# Designing a minibinder against HslJ

The target is heat shock protein HslJ from Agreia.

Target sequence: MTVLRRARVTATILLGVMVLSACTPGSSPGATNDAAPSPFVGGWAESAATGDTTITFDETGEFVGFDGCNTQNGSFVASGPGITLSITSATEVACSEDVWLEKVTSAHLDGDSLVMTDSSGAQLGRLLKTEP

Starting binder: SSFSPEELDFIQEVVQIYQEEVQEVVKTVRKRRGKNDELDKLAFKFRRVKLTIILLINKLKRAGGKPDEELERELRKKLKELVRLLKEIEEFAQ

The two are predicted to dock like this:
């Protein structure tokens, strides 16, 4: 009760102030240009509801992933039938869990699954496309 | 109306604190009452919204201060969604 309620009150107030102070009148539509969309673009996660590994690839060739402890930012490029990933930054929260996303260097599709692999080609994990 | 770089950094920090709180709620509920599928689905959606927020922040930082009202509107929408999910998740701890 007490710890969670204290944190809830503090965090909610801080984001609420940020949202309230940003009154924006209407907007113009943004123009977007894309090369043909990569089949990798979008959200992916481990199949179990308790799986923590999630990753999202955007249309500009960048990704953000979460391994259950830390967030990784990086870029990806086409590499044969798959992609090569490069992590450019990550948070450094102390982690007591076995995590694998930090080791990823490549990925490919296998049916509806995204297979994530390390530099030796070993499978690190298998993700499914998430809803938008 | 525009987010400053300092505000974007602050949002990233608060979002990380929220993620840690969600993980703590899930662990606490499992310990006291066992696995809860509804809570697990909410926590999963929270993580996806968080990653979208971080991507939007990264895009705004790359714009170098140019206003992008659509990205900023999307960021505010996702922040509202994240806060709503956090409140729903915290109800399970009561």
């Amino acid at each position: 009760m007490t710890v969670l309620r204290r944190a809830r009150v503090t965090a909610t107030i801080l984001l609420g102030v940020m949202v309230l102070s940003a009154c924006t009148p209407g907007s113009s539509p943004g123009a977007t240009n894309d090369a043909a969309p990569s089949p990798f673009v979008g959200g992916w996660a481990e199949s179990a509801a308790t799986g923590d590994t999630t990753i999202t690839f955007d249309e500009t060739g960048e990704f953000v992933g979460f391994d259950g402890c830390n967030t990784q930012n990086g870029s990806f490029v086409a590499s044969g039938p798959g992609i090569t990933l490069s992590i450019t930054s990550a948070t450094e929260v102390a982690c007591s869990e076995d995590v694998w996303l930090e080791k990823v260097t490549s990925a490919h599709l296998d049916g509806d699954s995204l297979v994530m692999t390390d530099s030796s080609g070993a499978q690190l994990g298998r993700l499914l496309k998430t809803e938008p | 109306s525009s987010f400053s770089p300092e505000e974007l950094d602050f949002i990233q920090e608060v979002v990380q604190i929220y993620q840690e709180e969600v993980q703590e709620v899930v662990k606490t509920v499992r310990k006291r009452r066992g696995k809860n599928d509804e809570l697990d689905k909410l926590a999963f959606k929270f993580r996806r919204v968080k990653l979208t927020i971080i991507l939007l922040i990264n895009k705004l930082k790359r714009a170098g201060g140019k206003p992008d009202e659509e990205l900023e509107r999307e960021l505010r929408k996702k922040l509202k969604e994240l806060v709503r999910l956090l409140k729903e998740i915290e109800e399970f701890a009561q």

All structures and changes in binding described here are predictions from a computational model that evaluates simulated interfaces, not measurements.

1. Together, the binder mutations D40Q and E70Q are predicted to impair binding relative to the starting design. Position 40, in helix 2, loses its faint contact with target A49, while Q70, in helix 3, settles more firmly against target P29. Each mutation removes a negative charge, but the contacts do not explain the decline. The starting design remains the incumbent.

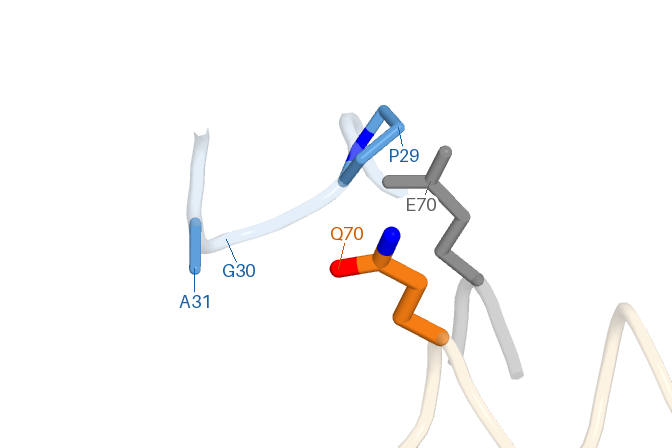
E70Q near target P29, G30 and A31, with the old side chain in gray, the new one in orange and target residues in blue. Here and below, any dashes link polar atoms that lie close in one sampled model; some don't hold up in repeat predictions, and the text doesn't count them.

2. K50W is predicted to strengthen binding greatly. The lysine in helix 2 only grazes target F66 and T71, whereas tryptophan rests against both. Its broad ring probably covers this aromatic and threonine patch better than a flexible, charged chain can. The binder also repositions, with helix 1 gaining contact with target T10 and losing it with target M18. This design becomes the incumbent.

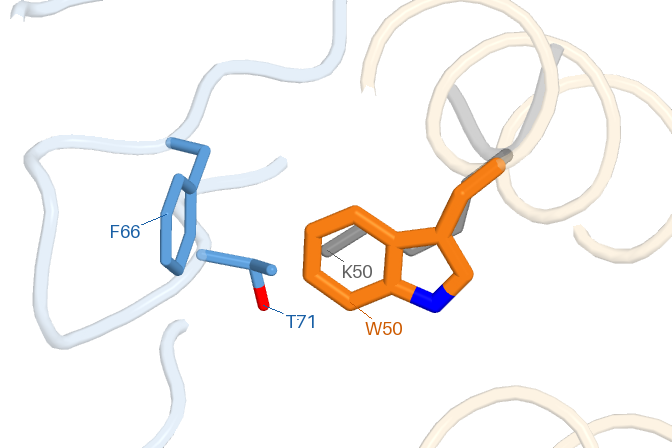
K50W beside target F66 and T71.

3. With L51N, predicted affinity decreases sharply. The helix 2 leucine lies against target T54, V64 and F66. Asparagine hydrogen-bonds to target T54 and T56, but the binder moves, and both position 51 and its neighbor W50 lose target F66. In this design, the new polar bonds apparently fail to make up for the lost nonpolar packing. Leucine stays.

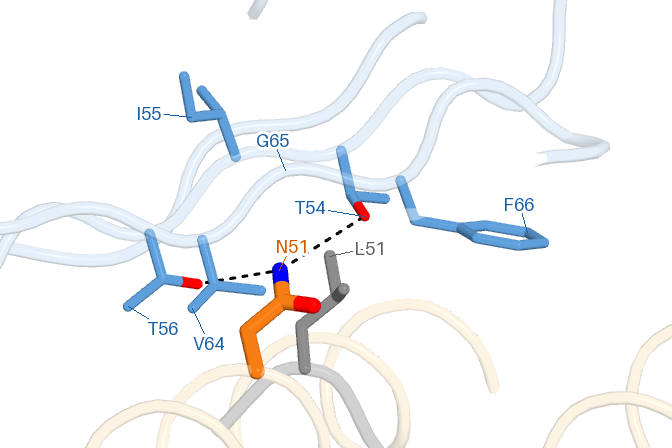
L51N among target T54, T56, V64 and F66.

4. R48I leaves predicted binding about the same. The helix 2 arginine touches target T130 and hydrogen-bonds to the backbone of target E131. Isoleucine gives up that bond, keeps T130 and adds target G43 and T54. The exchange seems to be an even one, and the incumbent stands.

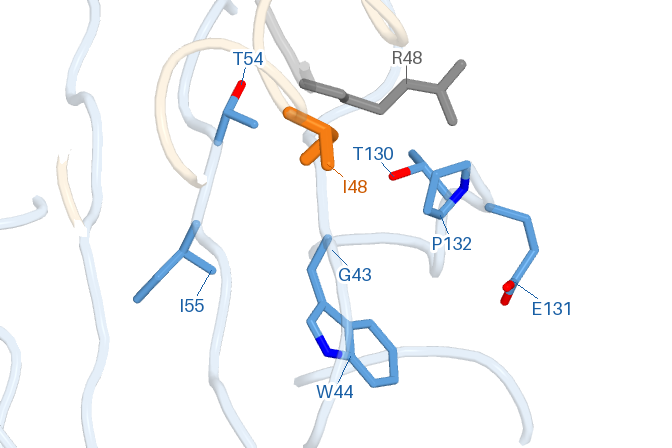
R48I with target G43, T54, T130 and E131.

5. The pair Q23F and Q94W comes out far behind in the prediction. In helix 1, Q23 hydrogen-bonds to the backbone of target G68, which a phenylalanine side chain cannot do. At the binder's C terminus, W94 loses the glutamine's light contact with target L4 and R8. The binder shifts, and neither ring finds a firm resting place. Both mutations are dropped, with their separate effects unresolved.

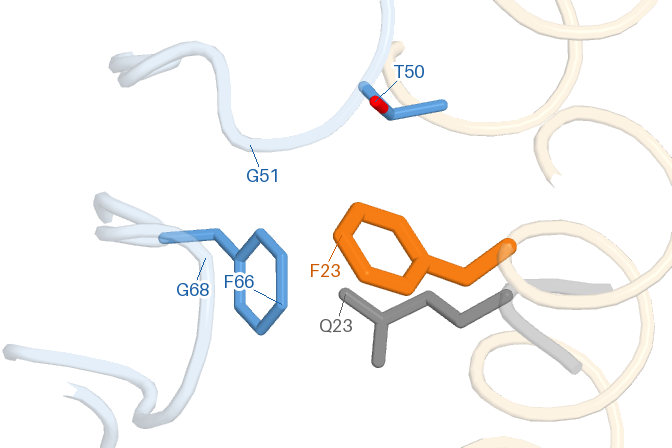
Q23F near target F66 and G68.

6. V14M with I54G ranks far lower. Methionine in helix 1 fails to keep the valine's contact with target L14. Glycine in helix 2 nearly abandons target V64, and binder W50 loses target T71. Lost nonpolar contact is a plausible cause, as is glycine's tendency to destabilize helices, but neither mutation is tested alone. The incumbent is kept.

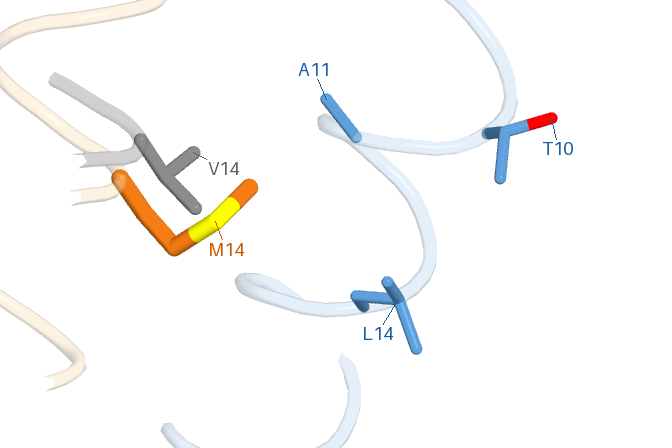
V14M near target T10, A11 and L14.

7. Combining S2H, W50F and E90R makes little difference to predicted affinity. Position 2 is off the interface throughout. F50 loses target F66 and only brushes target T71, while R90, in helix 3, forfeits the glutamate's salt bridge to the positively charged target R8. Binder Q23 also loses its bond to target G68. A new hydrogen bond from binder Q16 to target T71 may compensate in part, but the lost contacts appear dispensable in this combination. Nothing is carried forward.

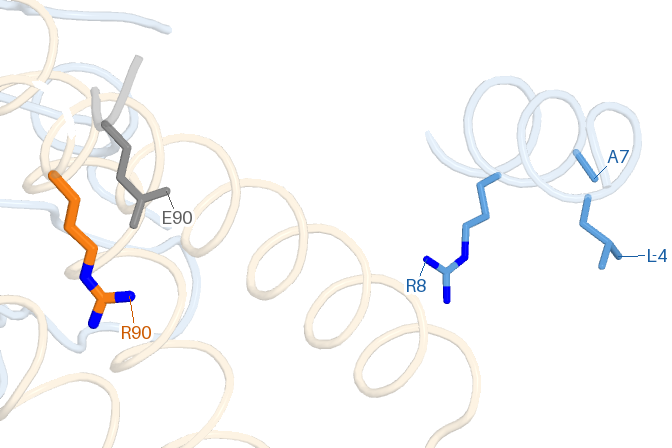
E90R near target L4, A7 and R8.

8. Q23T is predicted to weaken binding severely. The shorter threonine makes no lasting contact in place of the glutamine's bond to target G68, and helix 1 rearranges against target residues 10 to 15. Since step 7 loses the same bond without penalty, the bond alone is an incomplete explanation. Glutamine's reach and its better fit to a helix may help position the binder, and it is retained.

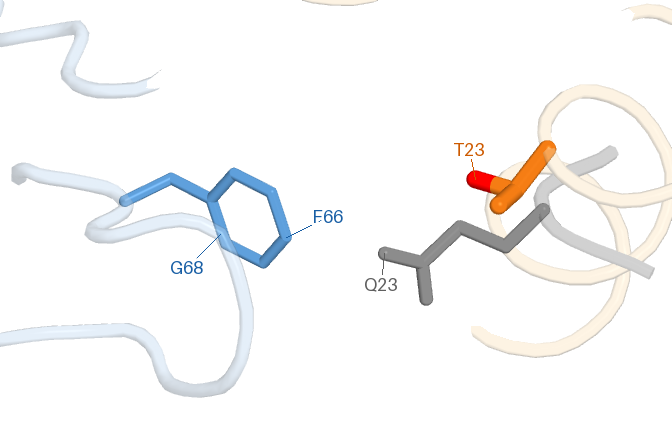
Q23T near target F66 and G68.

9. The combination R30M, L79R and E90D ranks lower. M30, in helix 1, loses a marginal contact with target T50. In helix 3, the charged R79 gives up the leucine's nonpolar contact with target M18, and the shorter D90 no longer reaches target R8. The binder moves, and its Y18 loses backbone bonds to target T10 and A11. Step 7 tolerates losing the salt bridge, so the other changes may matter more. All three mutations are discarded.

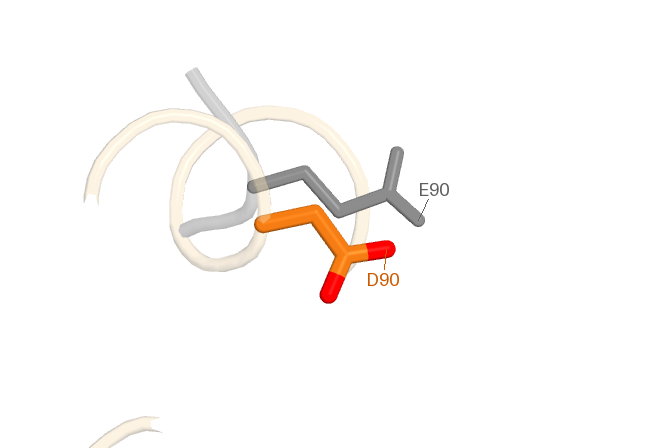
E90D, with the old binder overlaid on the new pose and no target residue near enough to draw.

10. For E69D, predicted binding is essentially unchanged. The helix 3 glutamate skims target T24 and G26, while aspartate touches target S27 and hydrogen-bonds to its backbone. A bond in this glycine- and serine-rich stretch may be worth little because such segments tend to be flexible. The incumbent holds.

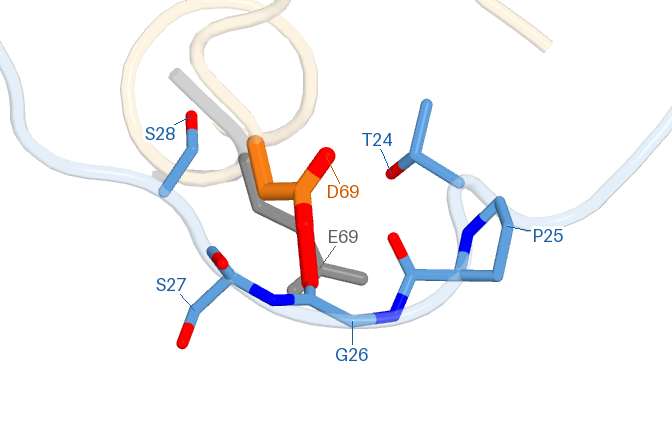
E69D beside target T24, G26 and S27.

11. K35I, R48I and V49T together are predicted to improve binding. I35, in a binder loop, touches target A49, which the lysine does not. I48 again trades the bond to target E131 for contact with target G43 and T54, while position 49 stays off the interface. The binder shifts, restoring helix 1 contact with target M18. R48I alone is neutral in step 4, so the gain presumably needs at least one of its companions. All three enter the new incumbent.

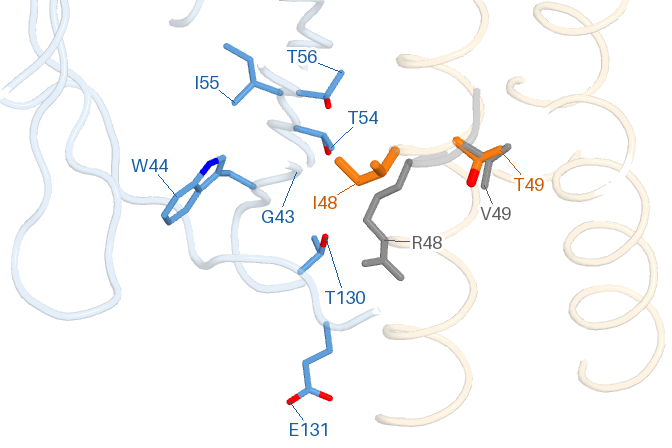
R48I and V49T near target G43, T54, T130 and E131.

12. Predicted affinity increases with F44I and L71I. In helix 2, F44 lies against target A45, S47 and A48, whereas I44 keeps A45 and reaches target T130. Position 71, in helix 3, is off the interface before and after. Elsewhere, binder D40 meets target A48, and binder K59 forms a salt bridge with target E62. The smaller residue at 44 may let helix 2 seat better, though an indirect effect of I71 is also possible. Both are carried into the new incumbent.

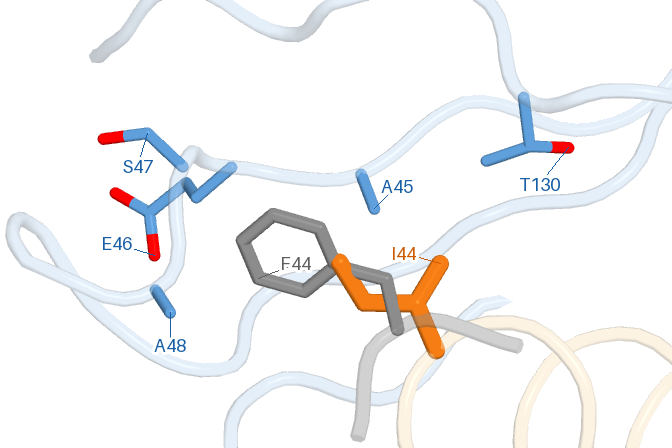
F44I with target A45, S47, A48 and T130.

13. K41A ranks level with the incumbent. Neither lysine nor alanine at this helix 2 position engages the target, which probably explains why removing the charge matters so little. The mutation is not kept.

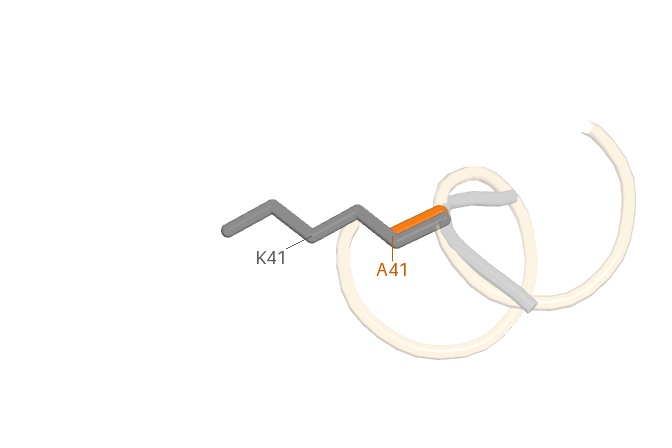
K41A, with no target residue near enough to draw.

14. D40A with L51N has no clear effect on predicted binding. A40 loosens the contact with target A48. N51 again bonds to target T54 and T56 and loses target F66, but now it also bonds to the backbone of target V64, while binder Q19 and Q23 move onto F66. These additions may explain the contrast with step 3: the cost of asparagine seems to depend on the surrounding design. The incumbent stays.

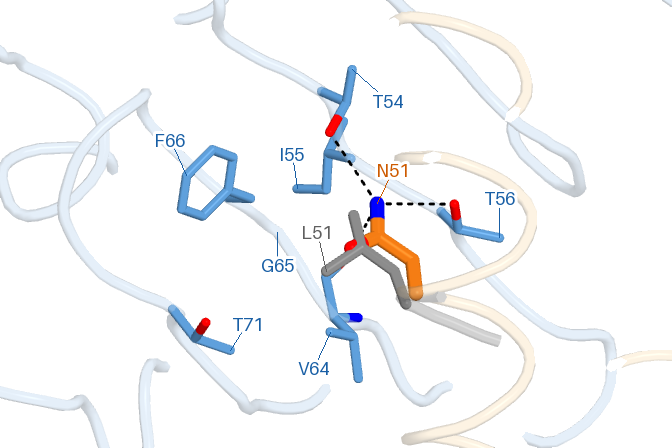
L51N among target T54, T56, V64 and F66.

15. D40A paired with K61R comes out even in the prediction. Alanine again keeps only a slight hold on target A48, suggesting that this contact is of minor value. Position 61, in helix 2, remains positively charged and off the interface. Neither mutation is adopted.

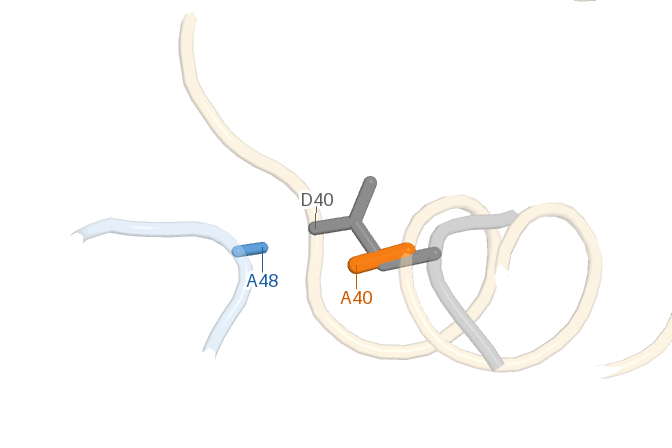
D40A beside target A48.

16. With S4G and L42T, predicted affinity holds steady. Position 4, in the binder's N-terminal loop, and position 42, in helix 2, make no lasting contact with the target in either form, consistent with the flat result. The incumbent is unchanged.

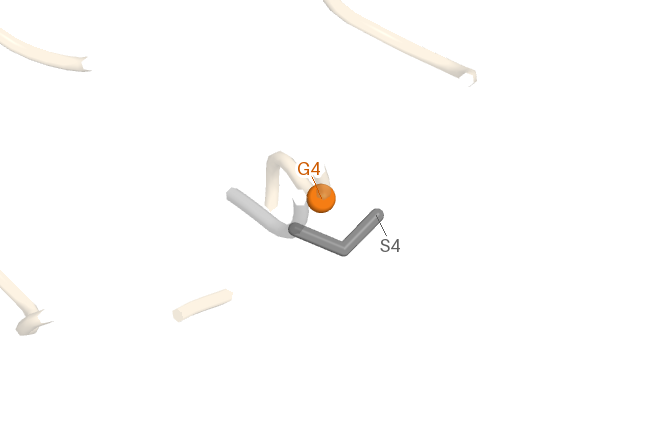
S4G, with no target residue near enough to draw.

17. S2H with V25I ranks about the same. Position 2 again stays clear of the target. In helix 1, isoleucine loses the valine's contact with target L4, which suggests that this contact contributes little. Both mutations are set aside.

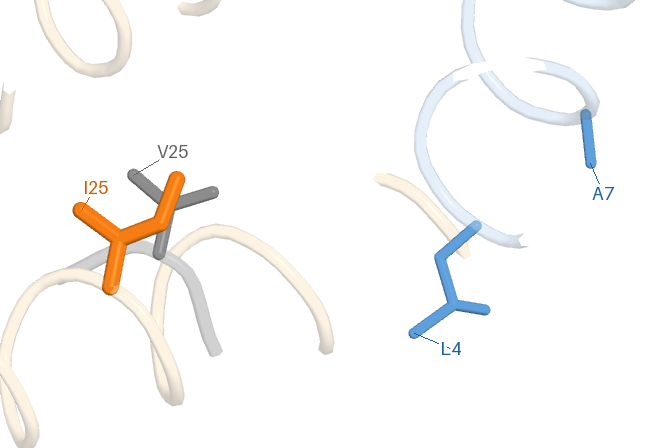
V25I near target L4 and A7.

18. L51F is predicted to impair binding substantially. Phenylalanine keeps the leucine's contacts with target T54, I55, V64, G65 and F66, and adds target T56. Its neighbors are disturbed, however: binder Q23 loses its bond to target G68, binder R47 loses target D52, and binder L55 loses target F63. The larger, rigid ring probably crowds a site that leucine already fills. The incumbent is retained.

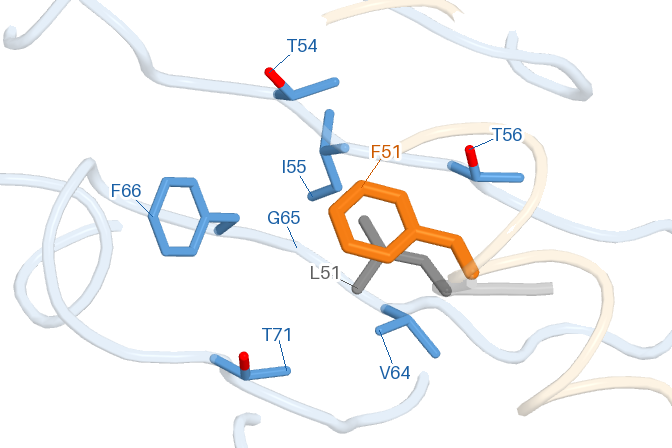
L51F among target T54, I55, T56, V64, G65 and F66.

The best design is the incumbent from step 12, which carries K35I, F44I, R48I, V49T, K50W and L71I. It ranks far above the starting design, and its interface is predicted with confidence.

Final binder: SSFSPEELDFIQEVVQIYQEEVQEVVKTVRKRRGINDELDKLAIKFRITWLTIILLINKLKRAGGKPDEEIERELRKKLKELVRLLKEIEEFAQ

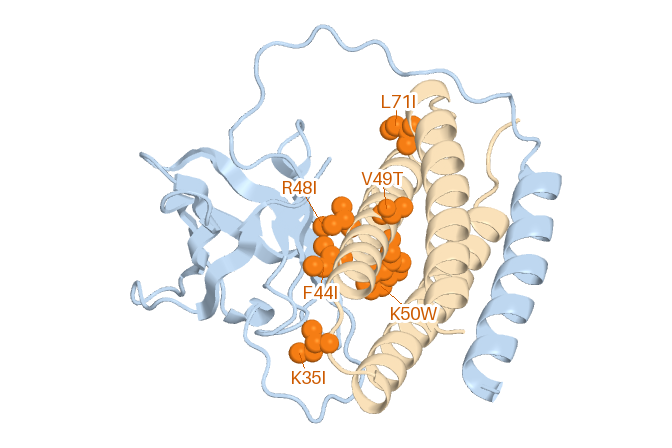
The final complex, with the target in pale blue, the binder in pale orange and side chains that differ from the start as orange spheres.

The predictions favor a binder that lays a largely nonpolar face of helix 2 across the target's strands. Position 50 benefits from an aromatic side chain, with tryptophan covering target F66 and T71. Position 51 suits leucine, between target T54, V64 and F66, with binder I54 and L55 extending the contact with target V64. Isoleucines at 44 and 48 meet target T130, although both enter the design alongside other mutations.

Polar residues border this core. Glutamine is the favored residue at binder position 23, by the backbone of target G68. Binder R47 bonds to target T54, binder N58 to target N73, and binder K59 and R62 pair with the acidic patch at target D58 and E62, though these four binder positions are untested. On the target's helical segment, binder F10, I11, Y18, L79 and V83 provide nonpolar cover for A11, L14, L15 and M18.

The predictions argue against phenylalanine at binder position 51 and threonine at 23, and asparagine at 51 is neutral at best. Combinations that strip nonpolar contact from positions 14 and 54, or put a charge at 79, also fare poorly. Added hydrogen bonds or contacts do not by themselves raise predicted affinity, and what this target appears to reward is a side chain that fits without displacing its neighbors.